# Designing a nanobody against Endonuclease 4

Our target is Endonuclease 4 from Methanobacteriales.

Target sequence: MKIGFSSLALFMKPLDKIFQIAKKDGFAGIEILCEGPYWPRYLINNRKKLKIDEIADLAKSCNIEIFLHAPTIDLNPASMNKGIRDETEKQTIETLNLADILNAEAITTHPGMVHRRERRIRDLAIEYSIETLKNCQDYADDIGITLSIENMPKKFSYLANCPVEHKMIVENVGSSATIDWGHANTYKNPLDILKTHNIAYFHLNDNNGLKDQHLLLGEGTSNFNYEILKCIDMGIIELNSYEDVLKSKKFLITQLGSENK

Starting nanobody, numbered sequentially along the chain: QVQLQESGGGLVQAGSSLRLACAATGSDYDILRVGWYRQAPGKQRGMVAIIRKDGKLVYADSVKGRFTISRDNAKNTVYLQMNSLKPEDTATYYCHARVIYEAGGGWVFDDYWGQGTQVTVSS

Backbone model:
């Protein structure tokens, strides 16, 4: 398993410093959280000032794979508001364009949210999500970049909050899947998410099985035994502090070595 | 500006091979990717194979294992080797380059297309 981390853990640091830190500490991947200072439109428009090409070159020379997490703040591909769906599509496409500059392996997007517990509203929101993300997928196919849809925690407001619904959305959009293993730990049967076809990569975080807590790996109830980890090609540690990222990397290495006991 | 000229198309029988070439001329732009697209009658133009800026090769699923994209930097030429051709491969094949350049206080993406070369595969 290749181990990387989300820029969330070093949020607000310049990207070039984040990549230098990843090289120093031997990470094989970085997912850029494309919010705030890493917003795709801002990075593209300031490409020279922010040394984006040099970052891509450093990542290549150090065998650091780049992933992008599309912006989600104030966006929703499932919104009842067409203006919000159109802006979500636009910024997802801008994230794909940033991936083109950075030579990213894939981008991750959320499937969207609903604001009411109502089946007909949920069905319509799913239709909107698929329509919005299929336009993004057509663009991704046209430029040869992987678009990937993440499974969400078991909470009524999230689309793709269970394996069946995640699979249905992924298949209808024609995308790859990003498997958030922490989100899966909120499901009745977490292993069902691993049956998804075309898995691009994993998000790794931990919780107690009740909600998405982003605990240090091994401090919750998520299954990190060798049999699970051997199925993972790229695992992105998604935690709020870099200290916890380093501890979680050490934990994962220990778990990967346990097959010899 | 980038100018793209395709060659190597033609009429062949199923199971045959063809090699397409795309000669690029013009100023050195920051080229993000180059590649081949195809359009069959009544279909939308779709990606066949591309070379990304980092040298990574990407293929459409329908051509994996049969088609090979390559580049000769000394000749500024991109090739598409098409083996085991099928009637479904019948299309106009277009060379494409995507560039990025600075304009209006920001960065702009632009796309350059060749004129196209016809490939017809008979049964």
């Amino acid at each position: 398993m290749k181990i990387g981390f989300s820029s969330l853990a070093l949020f607000m640091k310049p990207l070039d410093k984040i990549f230098q830190i990843a090289k120093k500490d031997g990470f094989a991947g970085i997912e850029i959280l494309c919010e705030g200072p890493y917003w795709p439109r801002y990075l593209i428009n300031n490409r020279k000032k922010l040394k984006i090409d040099e970052i891509a070159d450093l990542a290549k020379s150090c065998n650091i794979e780049i992933f992008l997490h599309a912006p989600t703040i104030d966006l929703n591909p499932a919104s009842m508001n067409k203006g919000i769906r159109d802006e979500t599509e636009k910024q997802t496409i801008e994230t794909l364009n940033l991936a083109d500059i950075l030579n990213a392996e894939a981008i991750t997007t959320h499937p969207g949210m609903v604001h009411r517990r109502e089946r007909r509203i949920r069905d319509l929101a799913i239709e909107y999500s698929i329509e919005t993300l299929k336009n993004c997928q057509d663009y991704a196919d046209d430029i040869g970049i992987t678009l990937s849809i993440e499974n969400m925690p078991k909470k009524f407001s999230y689309l793709a909050n269970c394996p069946v619904e995640h699979k249905m959305i992924v298949e209808n959009v024609g995308s790859s899947a990003t498997i958030d293993w922490g989100h899966a730990n909120t499901y009745k049967n977490p292993l069902d998410i691993l049956k998804t076809h075309n898995i691009a990569y994993f998000h790794l975080n931990d919780n107690n099985g009740l909600k998405d807590q982003h605990l240090l790996l091994g401090e919750g109830t998520s299954n990190f035994n060798y049999e699970i980890l051997k199925c993972i090609d790229m695992g992105i540690i998604e935690l709020n502090s870099y200290e916890d990222v380093l501890k979680s990397k050490k934990f994962l290495i220990t778990q990967l070595g346990s097959e010899n006991k | 500006q980038v100018q793209l000229q395709e060659s190597g198309g033609g009429l062949v029988q199923a199971g045959s091979s063809l090699r397409l070439a795309c000669a690029a001329t013009g100023s050195d732009y920051d080229i993000l990717r180059v590649g081949w697209y195809r359009q069959a009658p009544g279909k939308q133009r779709g990606m066949v194979a591309i070379i990304r800026k980092d040298g990574k090769l990407v293929y459409a699923d329908s051509v994996k294992g049969r088609f090979t994209i390559s580049r000769d930097n000394a000749k500024n030429t991109v090739y598409l080797q098409m083996n085991s051709l099928k009637p479904e491969d019948t299309a106009t094949y277009y060379c494409h380059a995507r560039v990025i350049y600075e304009a209006g206080g920001g960065w702009v993406f632009d796309d350059y297309w060749g004129q196209g070369t016809q490939v017809t595969v008979s049964s």

Every structure and binding outcome we discuss is a computed prediction, not a measurement.

## 1. D54T

According to the structural model, D54T in CDR2 decreases binding relative to the starting design. The binder's Asp54 rests against the target's Lys60 and Asn103, with a backbone hydrogen bond to Lys60. Threonine keeps all of this and adds a hydrogen bond to Asn103. Nearby, the binder's Arg52 trades its bond to the target's Ala104 backbone for one to the Ile143 backbone and a salt bridge with Asp100. These contacts don't explain the decline. The starting sequence remains our working design.

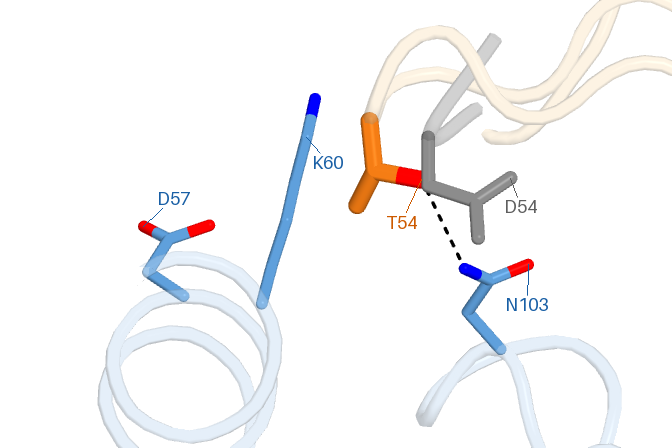
Here is D54T, with the old side chain gray, the new one orange, and the target's Asp57, Lys60 and Asn103 blue. Only one of the repeated predictions is pictured each time, with dashes for its possible hydrogen bonds; some don't hold up in repeat predictions, and the text doesn't count them.

## 2. R33L and F109T

We next evaluate R33L with F109T, and this design is predicted to bind far more weakly than the working design. In CDR1, Arg33 forms a salt bridge with the target's Asp100 and leans on Ile143. In CDR3, Phe109 lies against the target's Ile44, Asn97 and Ile101. The variant cannot be placed reliably on the target. Losing either the charge or the aromatic surface could be responsible, and we keep neither replacement.

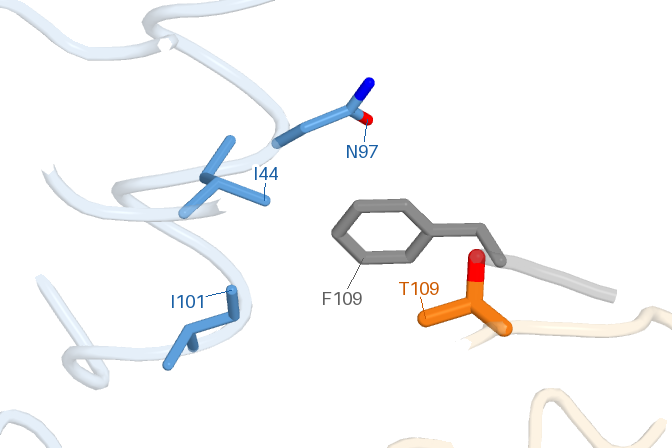
F109T is overlaid on the earlier design's pose, beside the target's Ile44, Asn97 and Ile101.

## 3. R98F

If R98F is tested, it should come out far behind the working design. Arg98, in CDR3, hydrogen-bonds to the target's Asn97 and Tyr139 and pairs its charge with Asp100. A phenyl ring can supply none of those bonds, which is the likely trouble, although we have no trustworthy pose to inspect.

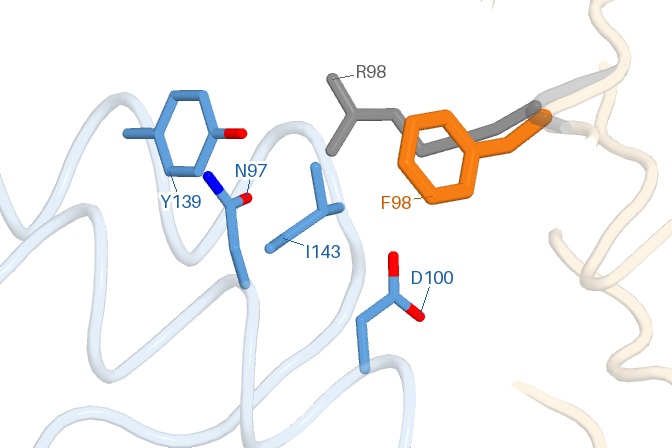
R98F is laid onto the earlier pose, among the target's Asn97, Asp100, Tyr139 and Ile143.

## 4. R33F and R52L

Now the binder receives R33F and R52L, and the predicted outcome is a steep decline in binding. Phenylalanine removes the charge that Arg33 offers the target's Asp100. Leucine, in CDR2, removes the group with which Arg52 hydrogen-bonds to the target's backbone at Asn103 and Ala104. No dependable pose emerges, and we cannot divide the blame between them.

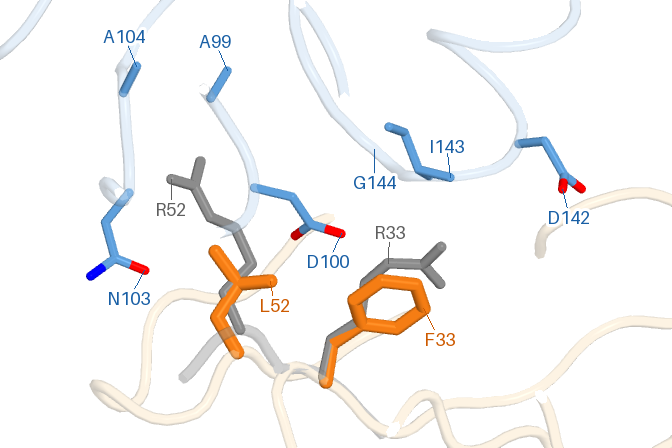
R33F and R52L appear on the earlier pose, near target residues including Asp100, Asn103, Ala104 and Ile143.

## 5. R33E

Judged against the working design, R33E confers greatly diminished binding in the model. The binder's placement becomes uncertain, so we must reason from chemistry. Where Arg33 pairs with the target's Asp100, glutamate would bring like charges together, and repulsion is a plausible cause. We set it aside.

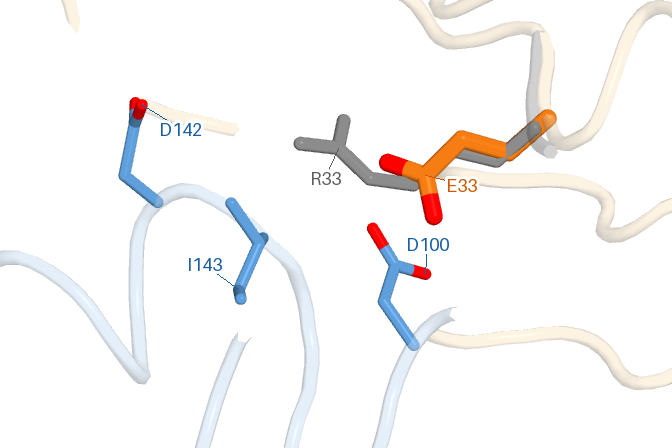
R33E is superimposed on the earlier pose, with the target's Asp100, Asp142 and Ile143.

## 6. W107V

For W107V, the computed verdict is improved binding relative to the working design. Trp107, in CDR3, spreads across the target's helical residues Ile44, Asn45, Arg47 and Lys48. Valine touches only Ile44 and Asn45, while the binder's Glu102 now settles against Lys48. Perhaps a compact hydrophobic group suits this spot and leaves room for its neighbors. We carry W107V forward.

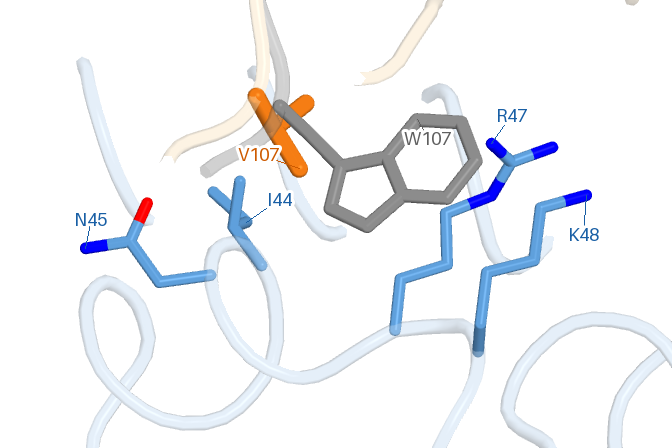
W107V is shown beside the target's Ile44, Asn45, Arg47 and Lys48.

## 7. E102W

The model indicates that E102W sharply decreases binding compared with our updated working design. Glu102, in CDR3, lies against the target's Lys48, and in the starting design the two form a salt bridge. With tryptophan, there is no reliable picture of the complex. A bulky neutral ring may be a poor substitute for an acid beside that lysine, and Glu102 stays.

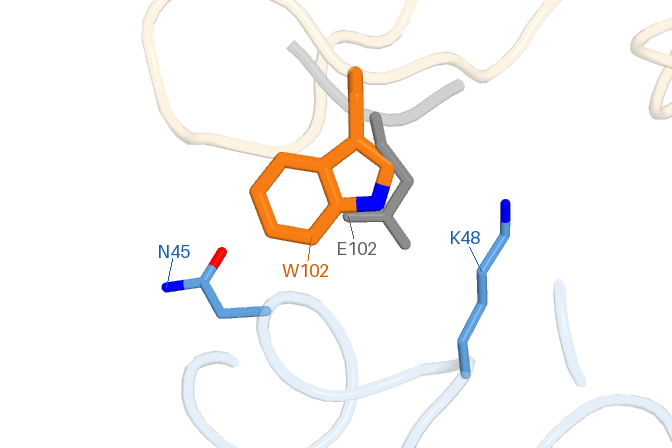
Here we see E102W with the target's Asn45 and Lys48.

## 8. K53L

We evaluate K53L and find a binder expected to hold far more weakly than the working design. The binder's Lys53, in CDR2, sits near the target's Arg47, so removing a like charge might seem helpful. Yet leucine merely grazes the target's Asn103. The target also has an acid in this area, its own Asp53, so we might infer that a positive side chain is useful here despite Arg47.

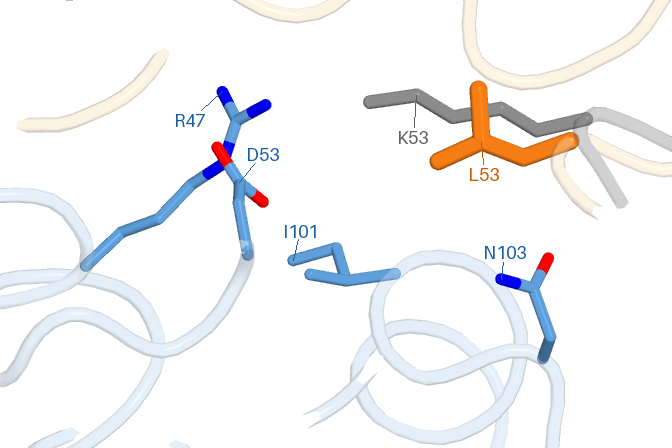
K53L appears with the target's Arg47, Asp53, Ile101 and Asn103.

## 9. R98K

Put to the test, R98K should finish behind the working design. Lysine preserves arginine's hydrogen bonds to the target's Asn97 and Tyr139 and its salt bridge with Asp100. The binder's Lys53 even gains a salt bridge with the target's Asp53. The contacts alone don't account for the loss, though arginine's broad, flat tip may meet the same partners with better geometry.

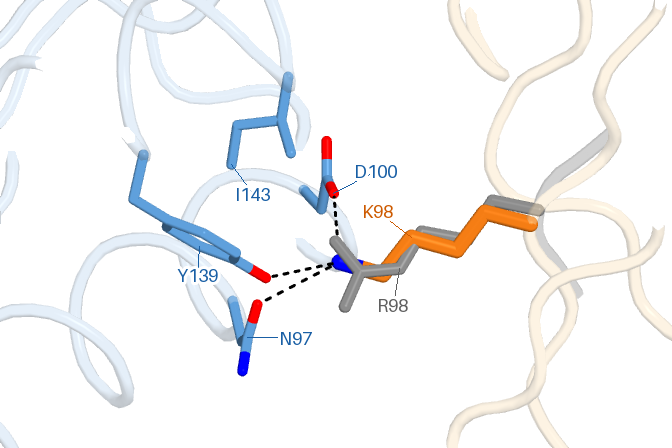
R98K is drawn among the target's Asn97, Asp100, Tyr139 and Ile143.

## 10. R98L

We change the same position with R98L, and the result is a large drop in predicted binding. Leucine only brushes the target's Asp100, without the salt bridge or the hydrogen bonds to Asn97 and Tyr139. The binder's Arg52 also loses its bond to the target's Ala104 backbone. As with phenylalanine, a nonpolar group seems unable to satisfy this polar cluster. We retain Arg98.

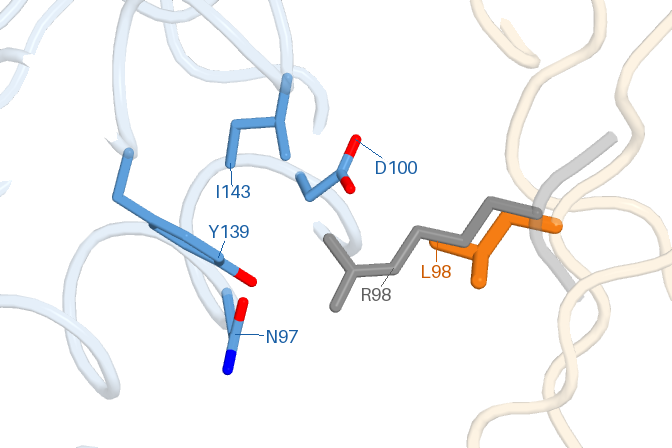
This view shows R98L with the target's Asn97, Asp100, Tyr139 and Ile143.

## 11. L32M and F109Y

Compared with the working design, L32M with F109Y gives much poorer modeled binding. In CDR1, Leu32 touches the target's Ile101, and methionine extends that contact to Asp100. Tyr109 keeps phenylalanine's contact with the target's Asn97 but loses Ile44 and Ile101. Meanwhile, the binder's Arg98 loses its salt bridge with Asp100. The added hydroxyl may sit badly beside those isoleucines, or methionine may crowd the acid, and this design cannot tell us which. Both replacements are dropped.

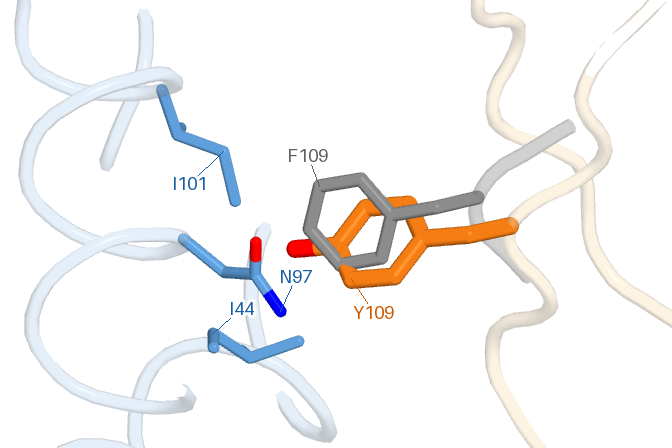
F109Y is shown with the target's Ile44, Asn97 and Ile101.

## 12. R33N

For R33N, the prediction is stronger binding than the working design. Asparagine gives up arginine's salt bridge with the target's Asp100 and its contact with Ile143, and hydrogen-bonds to Asp100 instead.

Why might that help? The binder's Arg98 already supplies a positive partner for that acid, so a short, neutral donor may fit alongside it more comfortably. This reading also fits the glutamate, leucine and phenylalanine designs, whose side chains cannot donate that bond, although the last two include other replacements. R33N joins W107V in the working design.

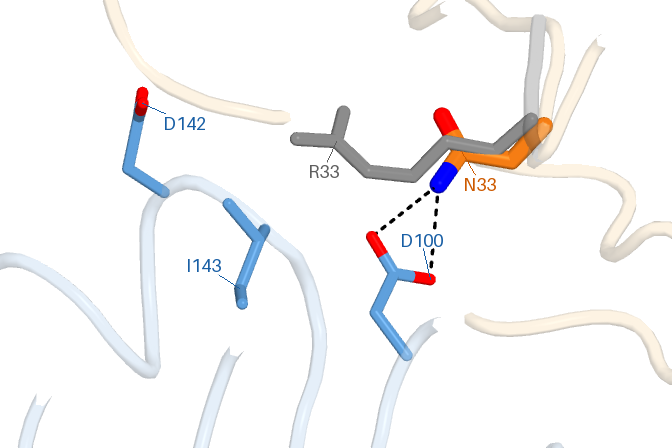
R33N appears beside the target's Asp100, Asp142 and Ile143.

## 13. V99T and V107M

By the model's account, V99T with V107M reduces binding relative to the working design. Position 99 in CDR3 makes no lasting contact with the target as either valine or threonine. Val107 at this stage touches only the target's Ile44, and methionine reaches Asn45 as well. Elsewhere, the binder's Arg52 loses a hydrogen bond to the target's Gly144 backbone. The cost could come from that bond, from methionine's flexibility or from a change within the loop. We keep both valines.

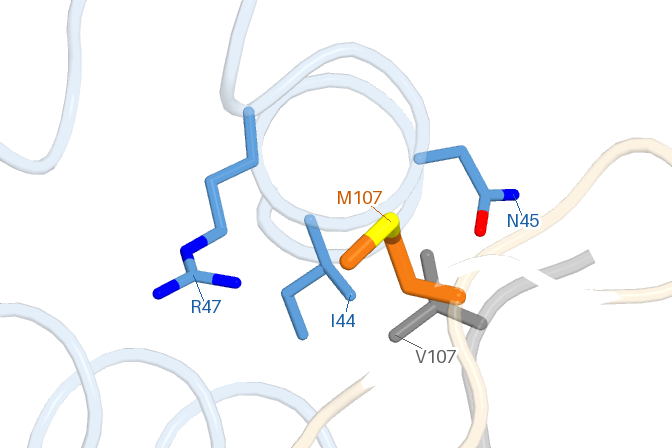
V107M is drawn with the target's Ile44, Asn45 and Arg47.

## 14. I100V and E102N

Evaluating I100V with E102N, we get a design predicted to bind more weakly than the working design. The binder's Ile100, in CDR3, nestles against the target's Arg47 and Ile101, whereas the shorter valine hardly reaches Arg47 and leaves Ile101. Asn102 still touches the target's Lys48 but lacks glutamate's complementary charge. Either loss could matter, and neither replacement is carried forward.

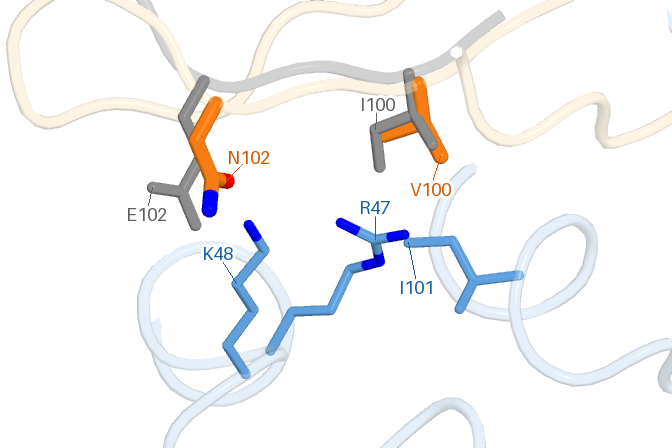
I100V and E102N are shown with the target's Arg47, Lys48 and Ile101.

## 15. K53R and D111S

If K53R and D111S are tested together, they should come out ahead of the working design. Like lysine, the binder's Arg53 sits near the target's Arg47, but it adds a salt bridge with the target's Asp53 and a hydrogen bond to the Ile101 backbone. The binder's Arg98 also gains contact with the target's Ile143.

Position 111, in CDR3, has no persistent target contact before or after. The new bonds make arginine the tempting explanation, but D111S removes a negative charge and could contribute indirectly. We carry both forward.

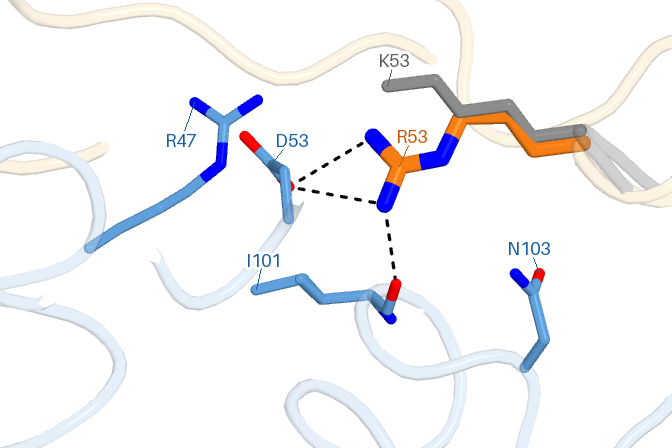
K53R appears among the target's Arg47, Asp53, Ile101 and Asn103.

## 16. R98K

The replacement R98K is now made in this newer working design, and computed binding falls steeply. Lysine keeps the hydrogen bonds to the target's Asn97 and Tyr139, the salt bridge with Asp100 and the contact with Ile143, which the binder's Ile50 now touches too. Again, the contacts leave the decline unexplained. Keeping the same charge and partners does not make a replacement harmless, and Arg98 stays.

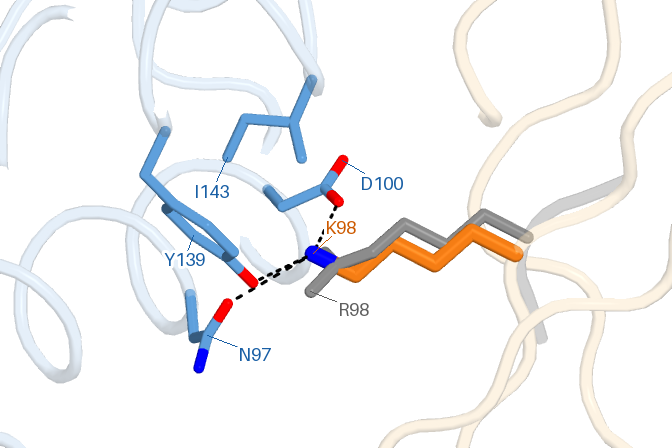
R98K is shown in this background with the target's Asn97, Asp100, Tyr139 and Ile143.

## 17. G106E

Set against the working design, G106E confers essentially no change in predicted binding. Neither glycine nor glutamate at this CDR3 position engages the target consistently, which probably explains why the added charge is tolerated. We keep Gly106.

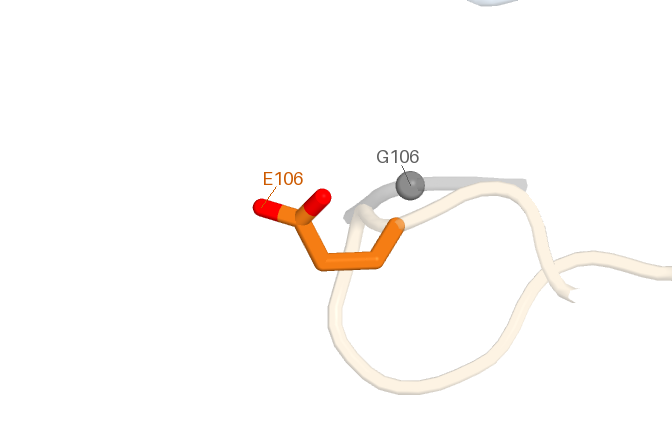
G106E is shown with no target residue close enough to draw.

## What this target wants from a binder

Our best design carries R33N, K53R, W107V and D111S. It is predicted to bind far better than the starting nanobody, and its interface is modeled with confidence.

Final sequence: QVQLQESGGGLVQAGSSLRLACAATGSDYDILNVGWYRQAPGKQRGMVAIIRRDGKLVYADSVKGRFTISRDNAKNTVYLQMNSLKPEDTATYYCHARVIYEAGGGVVFDSYWGQGTQVTVSS

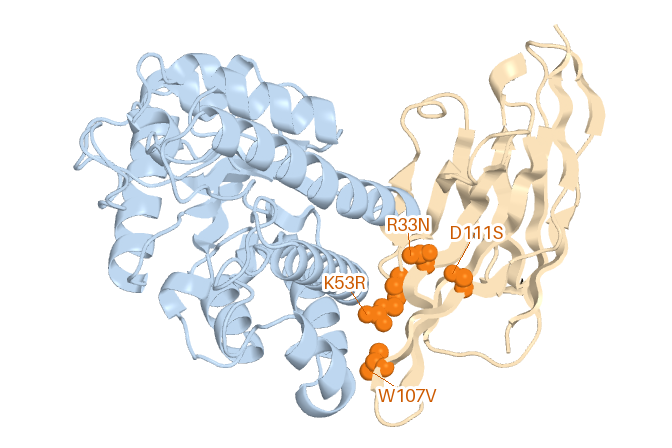
The whole final complex has the target in pale blue and the binder in pale orange, with side chains that differ from the start as orange spheres.

The predictions favor a polar center built around the target's Asp100. The binder's Arg98 pairs with that acid and bonds to Asn97 and Tyr139, while a small neutral donor, the binder's Asn33, also engages Asp100. Beside this center, they favor hydrophobic cover for the target's Ile44 and Ile101, supplied by the binder's Leu32, Ile100, Phe109 and a compact Val107.

In CDR2, the favored design uses long, positive donors: Arg52 for the target's backbone at Asn103 and Ala104, and Arg53 for the target's Asp53 and Ile101 backbone. The binder's Asp30 pairs with the target's Arg47 and Lys48, its Lys56 pairs with Glu105, and its framework Tyr37 bonds to the Asp142 backbone, though no replacement probes these positions.

As for what to avoid in the binder, the predictions argue against replacing Arg98, even with lysine, and against glutamate at 33, leucine at 53 and tryptophan at 102 or 107. With less certainty, because those replacements come in pairs, they also discourage making Arg52 nonpolar, shortening Ile100 or putting a polar group at 109.